Side-chain changes in a minibinder against an Actinomadura anti-sigma factor antagonist

The site on this anti-sigma factor antagonist from Actinomadura posed a mixed chemical problem. A largely nonpolar helical surface lay between acidic loop residues and several arginines, so a binder had to cover hydrocarbon while accommodating charges of both signs.

Target sequence: MTSADRPAPPTGLSRERRPGATVVALRGELDMATAPALREALRIALRDPGALVVIDLADVTFCDASGLALLVGTRRRTEREGAAVVLAAPRPHLARLLEISGLDRYFSVHRTVEAAGLAGPGGGSAAA

Starting binder, 70 residues: PRSFVERFELFLRRNPGGSPEDLLAFFSSNTRAFLSSPDPSRSEEEEFKAALRIMLPRAIEFDEFLDERR

A model of the two together, with the target as the first chain:
Amino acid sequence: MTSADRPAPPTGLSRERRPGATVVALRGELDMATAPALREALRIALRDPGALVVIDLADVTFCDASGLALLVGTRRRTEREGAAVVLAAPRPHLARLLEISGLDRYFSVHRTVEAAGLAGPGGGSAAA
Amino acid sequence: PRSFVERFELFLRRNPGGSPEDLLAFFSSNTRAFLSSPDPSRSEEEEFKAALRIMLPRAIEFDEFLDERR
Repeated sequence: MTSADRPAPPTGLSRERRPGATVVALRGELDMATAPALREALRIALRDPGALVVIDLADVTFCDASGLALLVGTRRRTEREGAAVVLAAPRPHLARLLEISGLDRYFSVHRTVEAAGLAGPGGGSAAA
Repeated sequence: PRSFVERFELFLRRNPGGSPEDLLAFFSSNTRAFLSSPDPSRSEEEEFKAALRIMLPRAIEFDEFLDERR
């Protein structure tokens, strides 16, 4: 085992409140095996989410249809509570999956968490 | 000679009302293979897109079912 072959962090999430947004960083693989635990963790992390939730995808290393469904379900639940959900920093493979699925038109997708925090609620309203 | 979409549709016909887990596992394996390809052809991408179009609504329904059972 070498230092150049560092394992990806285990699947999980962390939450950070920032001015104007709640940021939830997802890590690892988003699939059928991990989605149940992540769904529960997201439910807890997004209680009283304020006006904007940013889902940070920078450390997501794999995603399939179950992972995409988790993101869609999270947006639906959070928007029922009055908060917008945006995505930030997907790695190239996930960005491609969002494009192929058409979900890049459903979600507001941003290159960085900072850019996502400035976008405001609602997909397709991003200025830049 | 069967395309990915044809194999996937055949799988669905052979597993009517089948386990959501089996369907998602089949698709997850194909997703991993597709995303690992450095330069897929336009045909391969369209086949994957067609399969994803079938599977994503089912995955969303399954996610909502699990959430509502909480």

The binder met the site mainly through its second and third helices. All structures and binding outcomes were computed by a predictive model, and none was measured experimentally. Each variant was made from, and compared with, the parent sequence, meaning the best design up to that point.

(1) The first variant had histidine in place of the binder's Phe62, a third-helix residue with no steady target contact. Predicted affinity rose, and the change was kept. His62 made no steady contact either, so the interface did not explain the gain.

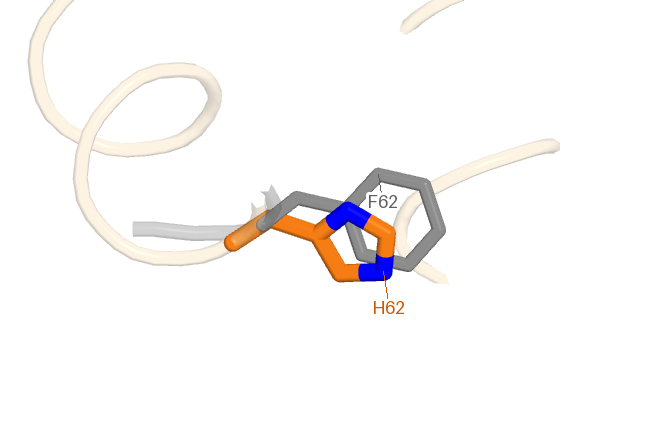
Histidine in place of binder Phe62, with the old side chain gray and the new one orange; target residues, blue in close-ups, are too distant to appear. These views use one predicted model apiece and draw its polar contacts as dashes; the discussion ignores those that don't recur across predictions.

(2) Arginine stood in place of Ala25, leucine in place of Asn30 and phenylalanine in place of Glu45. Ala25 had rested on target Met32, Asn30 had no steady partner, and Glu45 had only grazed target Arg96 and Ile100. By the model, this variant was more likely to bind, and all three changes were carried forward. Arg25 still met Met32, Leu30 remained without a partner and Phe45 packed against Ile100, although binder Asp67 lost its packing against target Arg77. A ring plausibly suited isoleucine better than a carboxylate did, but its contribution was not isolated.

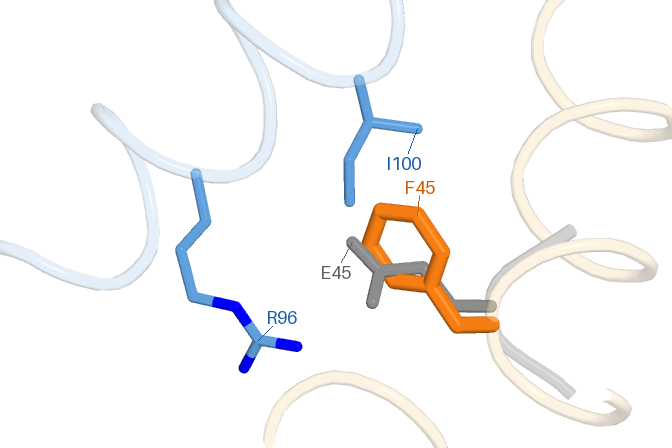
Phenylalanine in place of binder Glu45, with target Arg96 and Ile100.

(3) The third helix received glutamate in place of Leu56, which had touched target Leu68 and Leu103, and valine in place of Ala59, which had faced target Ala65. Predicted affinity fell sharply, and the parent sequence stood. The model could not place the variant reliably. Burying a charge among leucines or crowding Ala65 could each have been responsible.

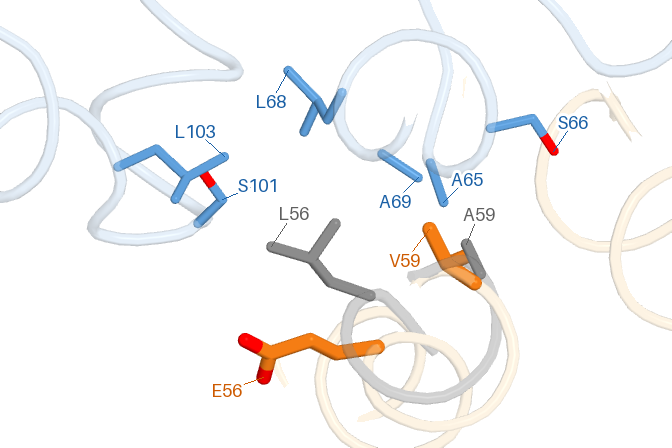
Glutamate in place of binder Leu56 and valine in place of Ala59, overlaid on the earlier pose near target Ala65, Leu68 and Leu103.

(4) This variant carried valine in place of Thr31 and isoleucine in place of Ala59. The threonine, in the second helix, had lain against target Phe62 and Asp64, and the alanine against target Ala65. The model judged binding far less likely, and neither change was kept. No dependable binding arrangement emerged. Valine is close to threonine in size, so the much enlarged residue 59 was the likelier cause.

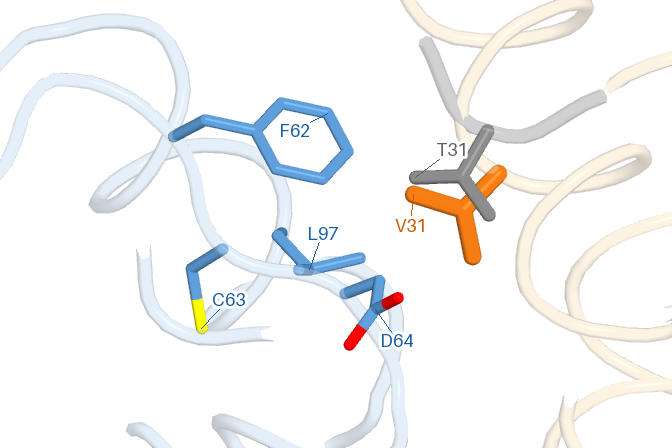
Valine in place of binder Thr31, with target Phe62, Asp64 and Leu97.

(5) Methionine was put in place of Arg25, tyrosine in place of Thr31 and serine in place of Leu52. Arg25 had contacted target Met32; Thr31, target Phe62 and Asp64; and Leu52, target Leu97, Ile100 and Ser101. A large fall in predicted affinity left the parent sequence unchanged. Met25 retained Met32 and Tyr31 additionally reached Ala65 and Leu97, but Ser52 scarcely met Leu97 and Ile100, and binder Ser28 stopped packing against Asp64. Lost nonpolar cover at 52 and excess bulk at 31 were both plausible causes.

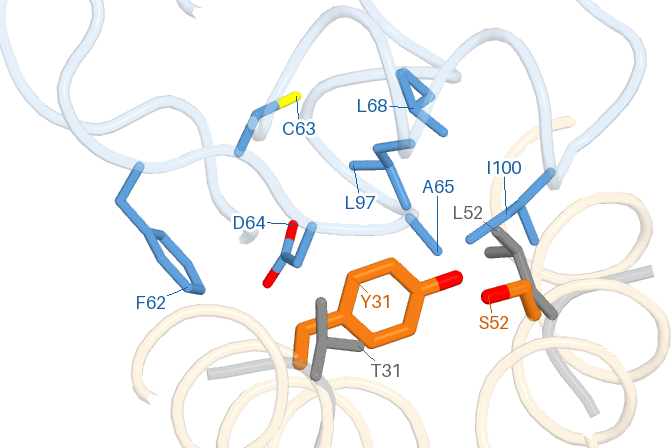
Tyrosine in place of binder Thr31 and serine in place of Leu52, with target Phe62, Asp64, Leu97 and Ile100.

(6) The changes were histidine in place of Phe45, methionine in place of Ala59 and serine in place of Glu64. The old residues had respectively touched target Ile100, touched target Ala65 and formed a salt bridge with target Arg76. Predicted affinity dropped steeply, and the variant was set aside. His45 hydrogen-bonded to Arg96 instead of covering Ile100, Met59 met Ala65 and Ser66, and Ser64 held Arg76 through only a hydrogen bond. Binder Glu21 and Ser28 also lost their packing against target Met32 and Asp64, suggesting that the binder had shifted.

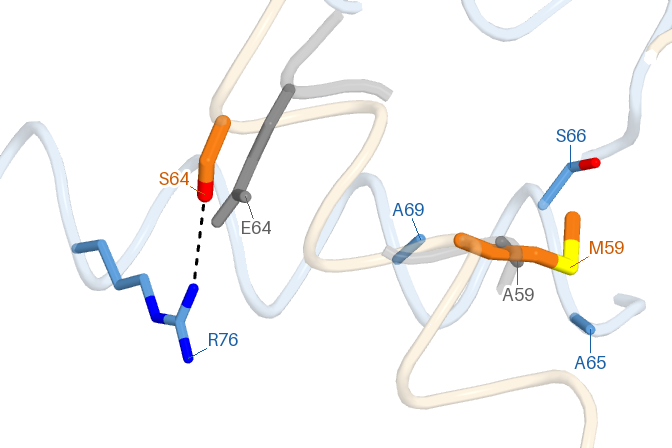
Methionine in place of binder Ala59 and serine in place of Glu64, with target Ala65, Ser66 and Arg76.

(7) Valine in place of Thr31, the neighbor of target Phe62 and Asp64, was paired with leucine in place of Ala51, which lacked a steady contact. Predicted affinity increased, and both changes entered the parent sequence. Val31 kept the same neighbors, Leu51 gained none, and binder Phe34 picked up target Arg96. Exchanging a hydroxyl for a methyl may have suited the target's aromatic ring, though Leu51 could have helped indirectly. The result pointed to Ile59 as the problem in variant 4.

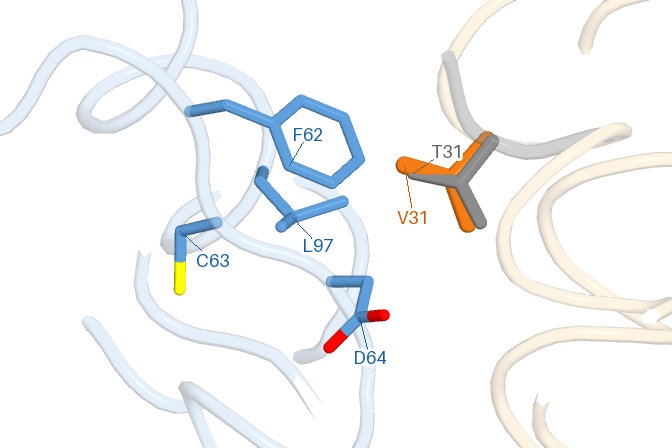
Valine in place of binder Thr31, beside target Phe62, Cys63, Asp64 and Leu97.

(8) The sole change was phenylalanine in place of Leu56, which had packed against target Leu68 and Leu103. By the model, the variant was much less likely to bind, and leucine was retained. The binder could not be positioned with confidence. Since both residues are nonpolar, the broad, rigid ring probably did not fit the available space.

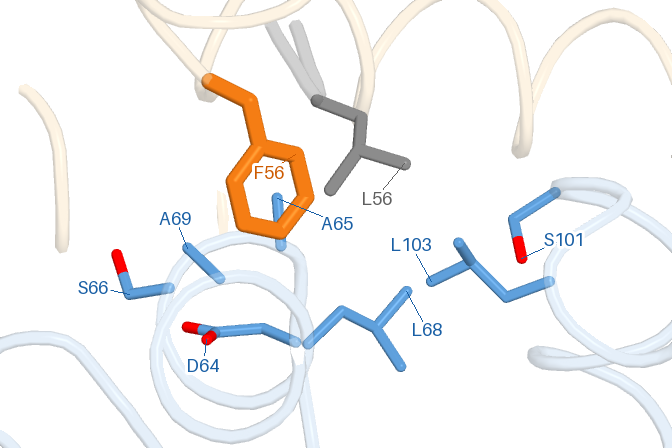
Phenylalanine in place of binder Leu56, overlaid on the earlier pose near target Leu68 and Leu103.

(9) Methionine was tested in place of Phe45, a partner of target Ile100. Predicted affinity stayed about the same, and the parent sequence kept phenylalanine. Met45 also lay against Ile100, suggesting that nonpolar cover mattered more here than aromaticity.

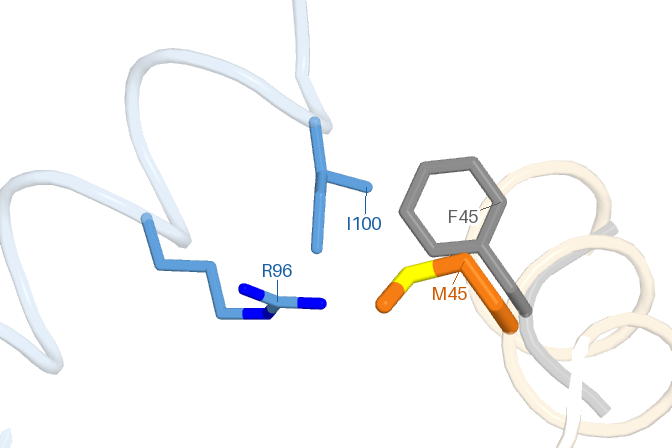
Methionine in place of binder Phe45, with target Arg96 and Ile100.

(10) This variant combined alanine in place of the loop residue Gly18 with glutamate in place of Phe65 and glutamine in place of Leu66, both late in the third helix. Only Leu66 had any regular contact, brushing target Arg39. Binding became more likely in the model, and all three changes were adopted. Gln66 still only brushed Arg39, and the others made no steady contact. Polar residues may have suited this helix end, but the contacts offered no explanation.

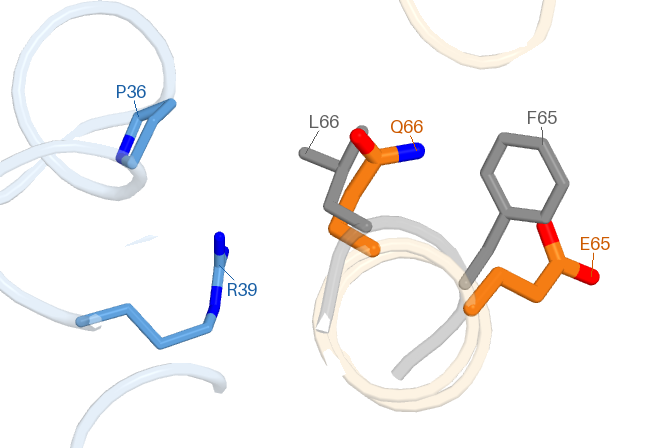
Glutamine in place of binder Leu66 and glutamate in place of Phe65, with target Pro36 and Arg39.

(11) Glutamine stood in place of Glu9, glycine in place of Ala59 and phenylalanine in place of Asp63. Glu9, in the first helix, had no steady partner; Ala59 had met target Ala65; and Asp63 had bridged to target Arg39 while touching target Ala69. Predicted affinity fell heavily, and the changes were discarded. Gln9 stayed clear, Gly59 merely grazed Ala69, and Phe63 lay against target Arg39, Leu70 and Gly73. The new packing apparently did not offset losing both the ion pair and the alanine contact.

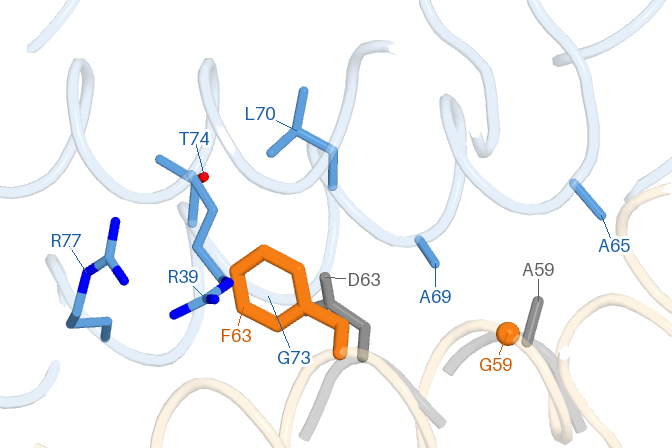
Phenylalanine in place of binder Asp63 and glycine in place of Ala59, with target Arg39, Ala65, Leu70 and Gly73.

(12) The binder received glutamate in place of Lys49, methionine in place of Leu56 and phenylalanine in place of Ala59. These had respectively contacted target Ile100, Leu68 with Leu103, and Ala65. The model rated binding far less likely, so the parent sequence remained. No reliable complex was obtained. A ring at 59 may have held the helices apart, although the other changes could have contributed.

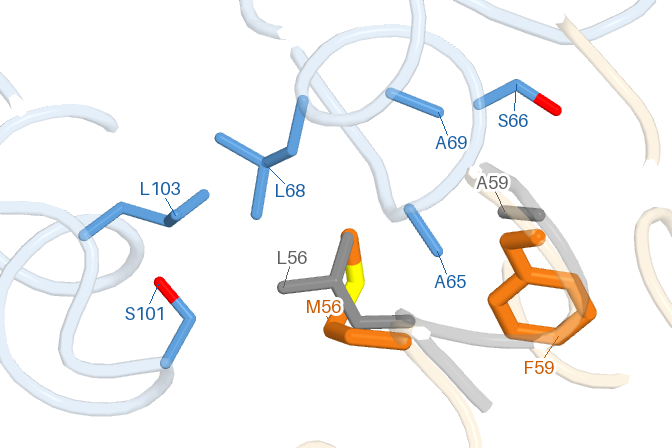
Methionine in place of binder Leu56 and phenylalanine in place of Ala59, with target Ala65, Leu68 and Leu103.

(13) Glycine in place of Ala59, the partner of target Ala65, was examined alone. Predicted affinity declined sharply, and alanine stayed. The model found no convincing placement. Removing one methyl group thus sufficed, perhaps because it left a gap and because glycine tends to destabilize helices.

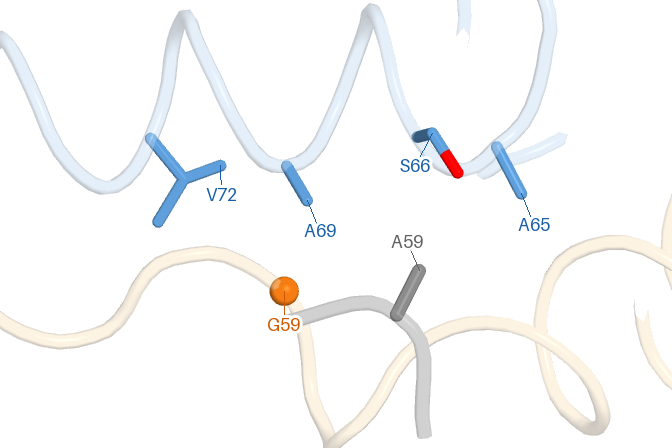
Glycine in place of binder Ala59, overlaid on the earlier pose near target Ala65, Ser66 and Ala69.

(14) Glycine in place of Ala59, opposite target Ala65, was combined with serine in place of Ala50, which had no steady partner. Predicted affinity fell, and the variant was not kept. Gly59 lost Ala65 and just reached target Ala69, again suggesting a packing gap. Ser50 made no steady contact, leaving unexplained why the fall was milder than with glycine alone.

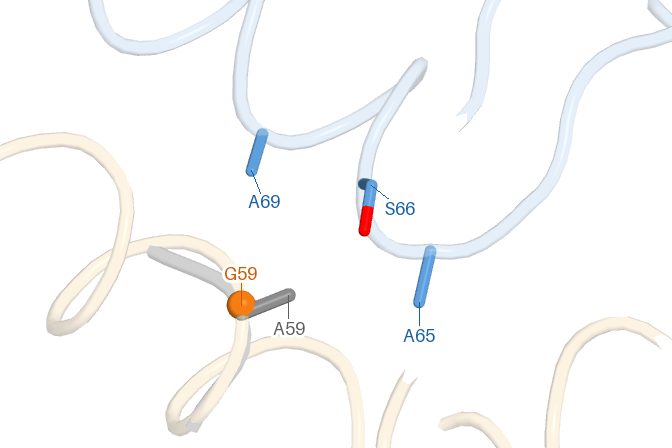
Glycine in place of binder Ala59, with target Ala65, Ser66 and Ala69.

(15) This variant had tryptophan in place of Glu21, glutamine in place of Arg32 and lysine in place of the loop residue Pro40. Glu21 had touched target Met32, Arg32 had paired with target Glu29 while lying on target Phe62, and Pro40 had met target Arg96. It was far less likely to bind, by the model, and was dropped. Trp21 and Gln32 preserved the packing, but the salt bridge vanished and Lys40 brought a positive charge near Arg96. Both electrostatic changes plausibly contributed.

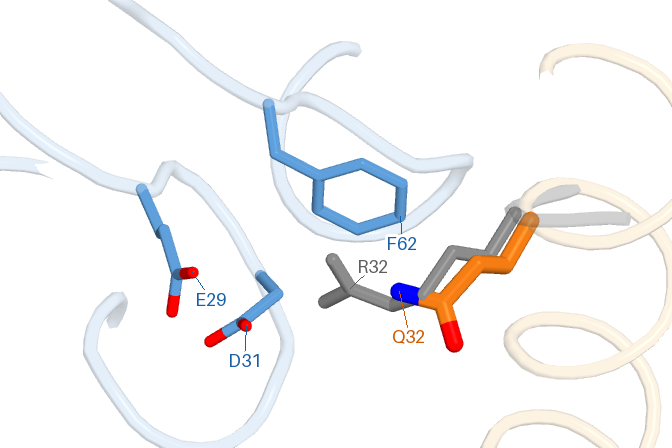
Glutamine in place of binder Arg32, with target Glu29, Asp31 and Phe62.

(16) Tyrosine was put in place of Ser28, threonine in place of Leu35 and valine in place of Phe48. Ser28 had hydrogen-bonded to target Asp64, Leu35 had covered target Phe62 and His93, and Phe48 had covered target Leu97 and Ile100. Predicted affinity fell a long way, and the parent sequence was retained. Tyr28 touched target Asp31, Phe62 and Asp64 without the hydrogen bond, while Thr35 and Val48 barely reached the nonpolar surface. Binder Phe45 gained target Arg96, and Leu52 gained target Ala65 and Leu68, but this apparently could not compensate.

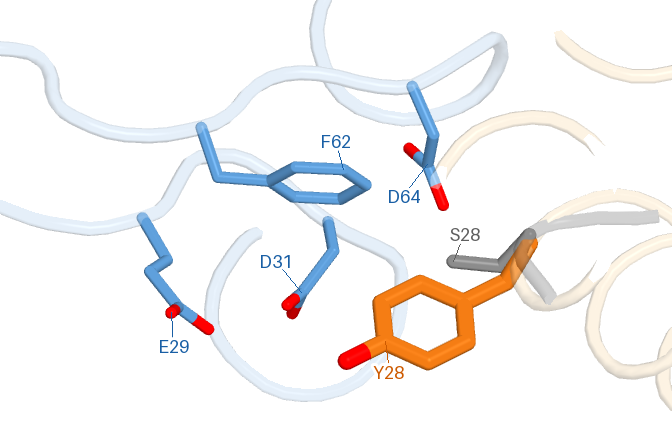
Tyrosine in place of binder Ser28, with target Glu29, Asp31, Phe62 and Asp64.

The best design was variant 10, which carried Ala18, Arg25, Leu30, Val31, Phe45, Leu51, His62, Glu65 and Gln66. Its interface was modelled with confidence, and its predicted affinity was far above that of the starting binder.

Final sequence: PRSFVERFELFLRRNPGASPEDLLRFFSSLVRAFLSSPDPSRSEFEEFKALLRIMLPRAIEHDEEQDERR

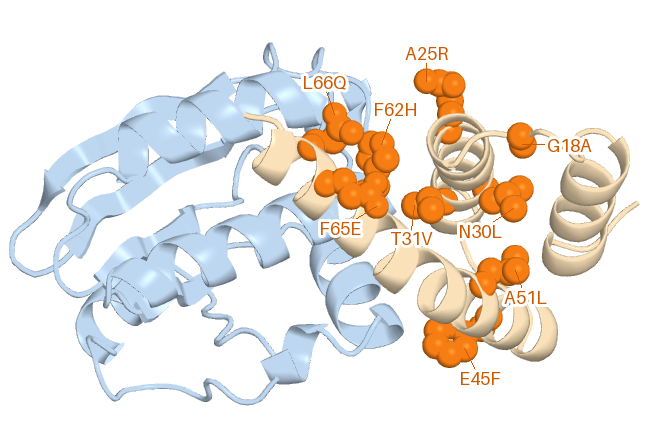
The final complex, with the target pale blue, the binder pale orange and side chains that differ from the start as orange spheres.

For this target, the predictions favored a closely fitted nonpolar core. The clearest preferences, each supported by a single change, were alanine at binder position 59, against target Ala65, and leucine at 56, against target Leu68 and Leu103. Position 45 accepted phenylalanine or methionine over target Ile100. Evidence from combined changes favored valine at 31 and leucine at 35 on target Phe62, with Phe48 and Leu52 covering the region around target Ile100.

Around that core, the modelled interface paired binder Arg32 with target Glu29, Ser28 with target Asp64, Asp63 with target Arg39, Glu64 with target Arg76 and Asp67 with target Arg77. The first four pairings were altered only alongside other changes, and the last was never tested. The predictions argued against glycine or larger residues at 59 and phenylalanine at 56 and, less directly, against shrinking the nonpolar side chains, removing salt bridges or placing a positive charge beside target Arg96.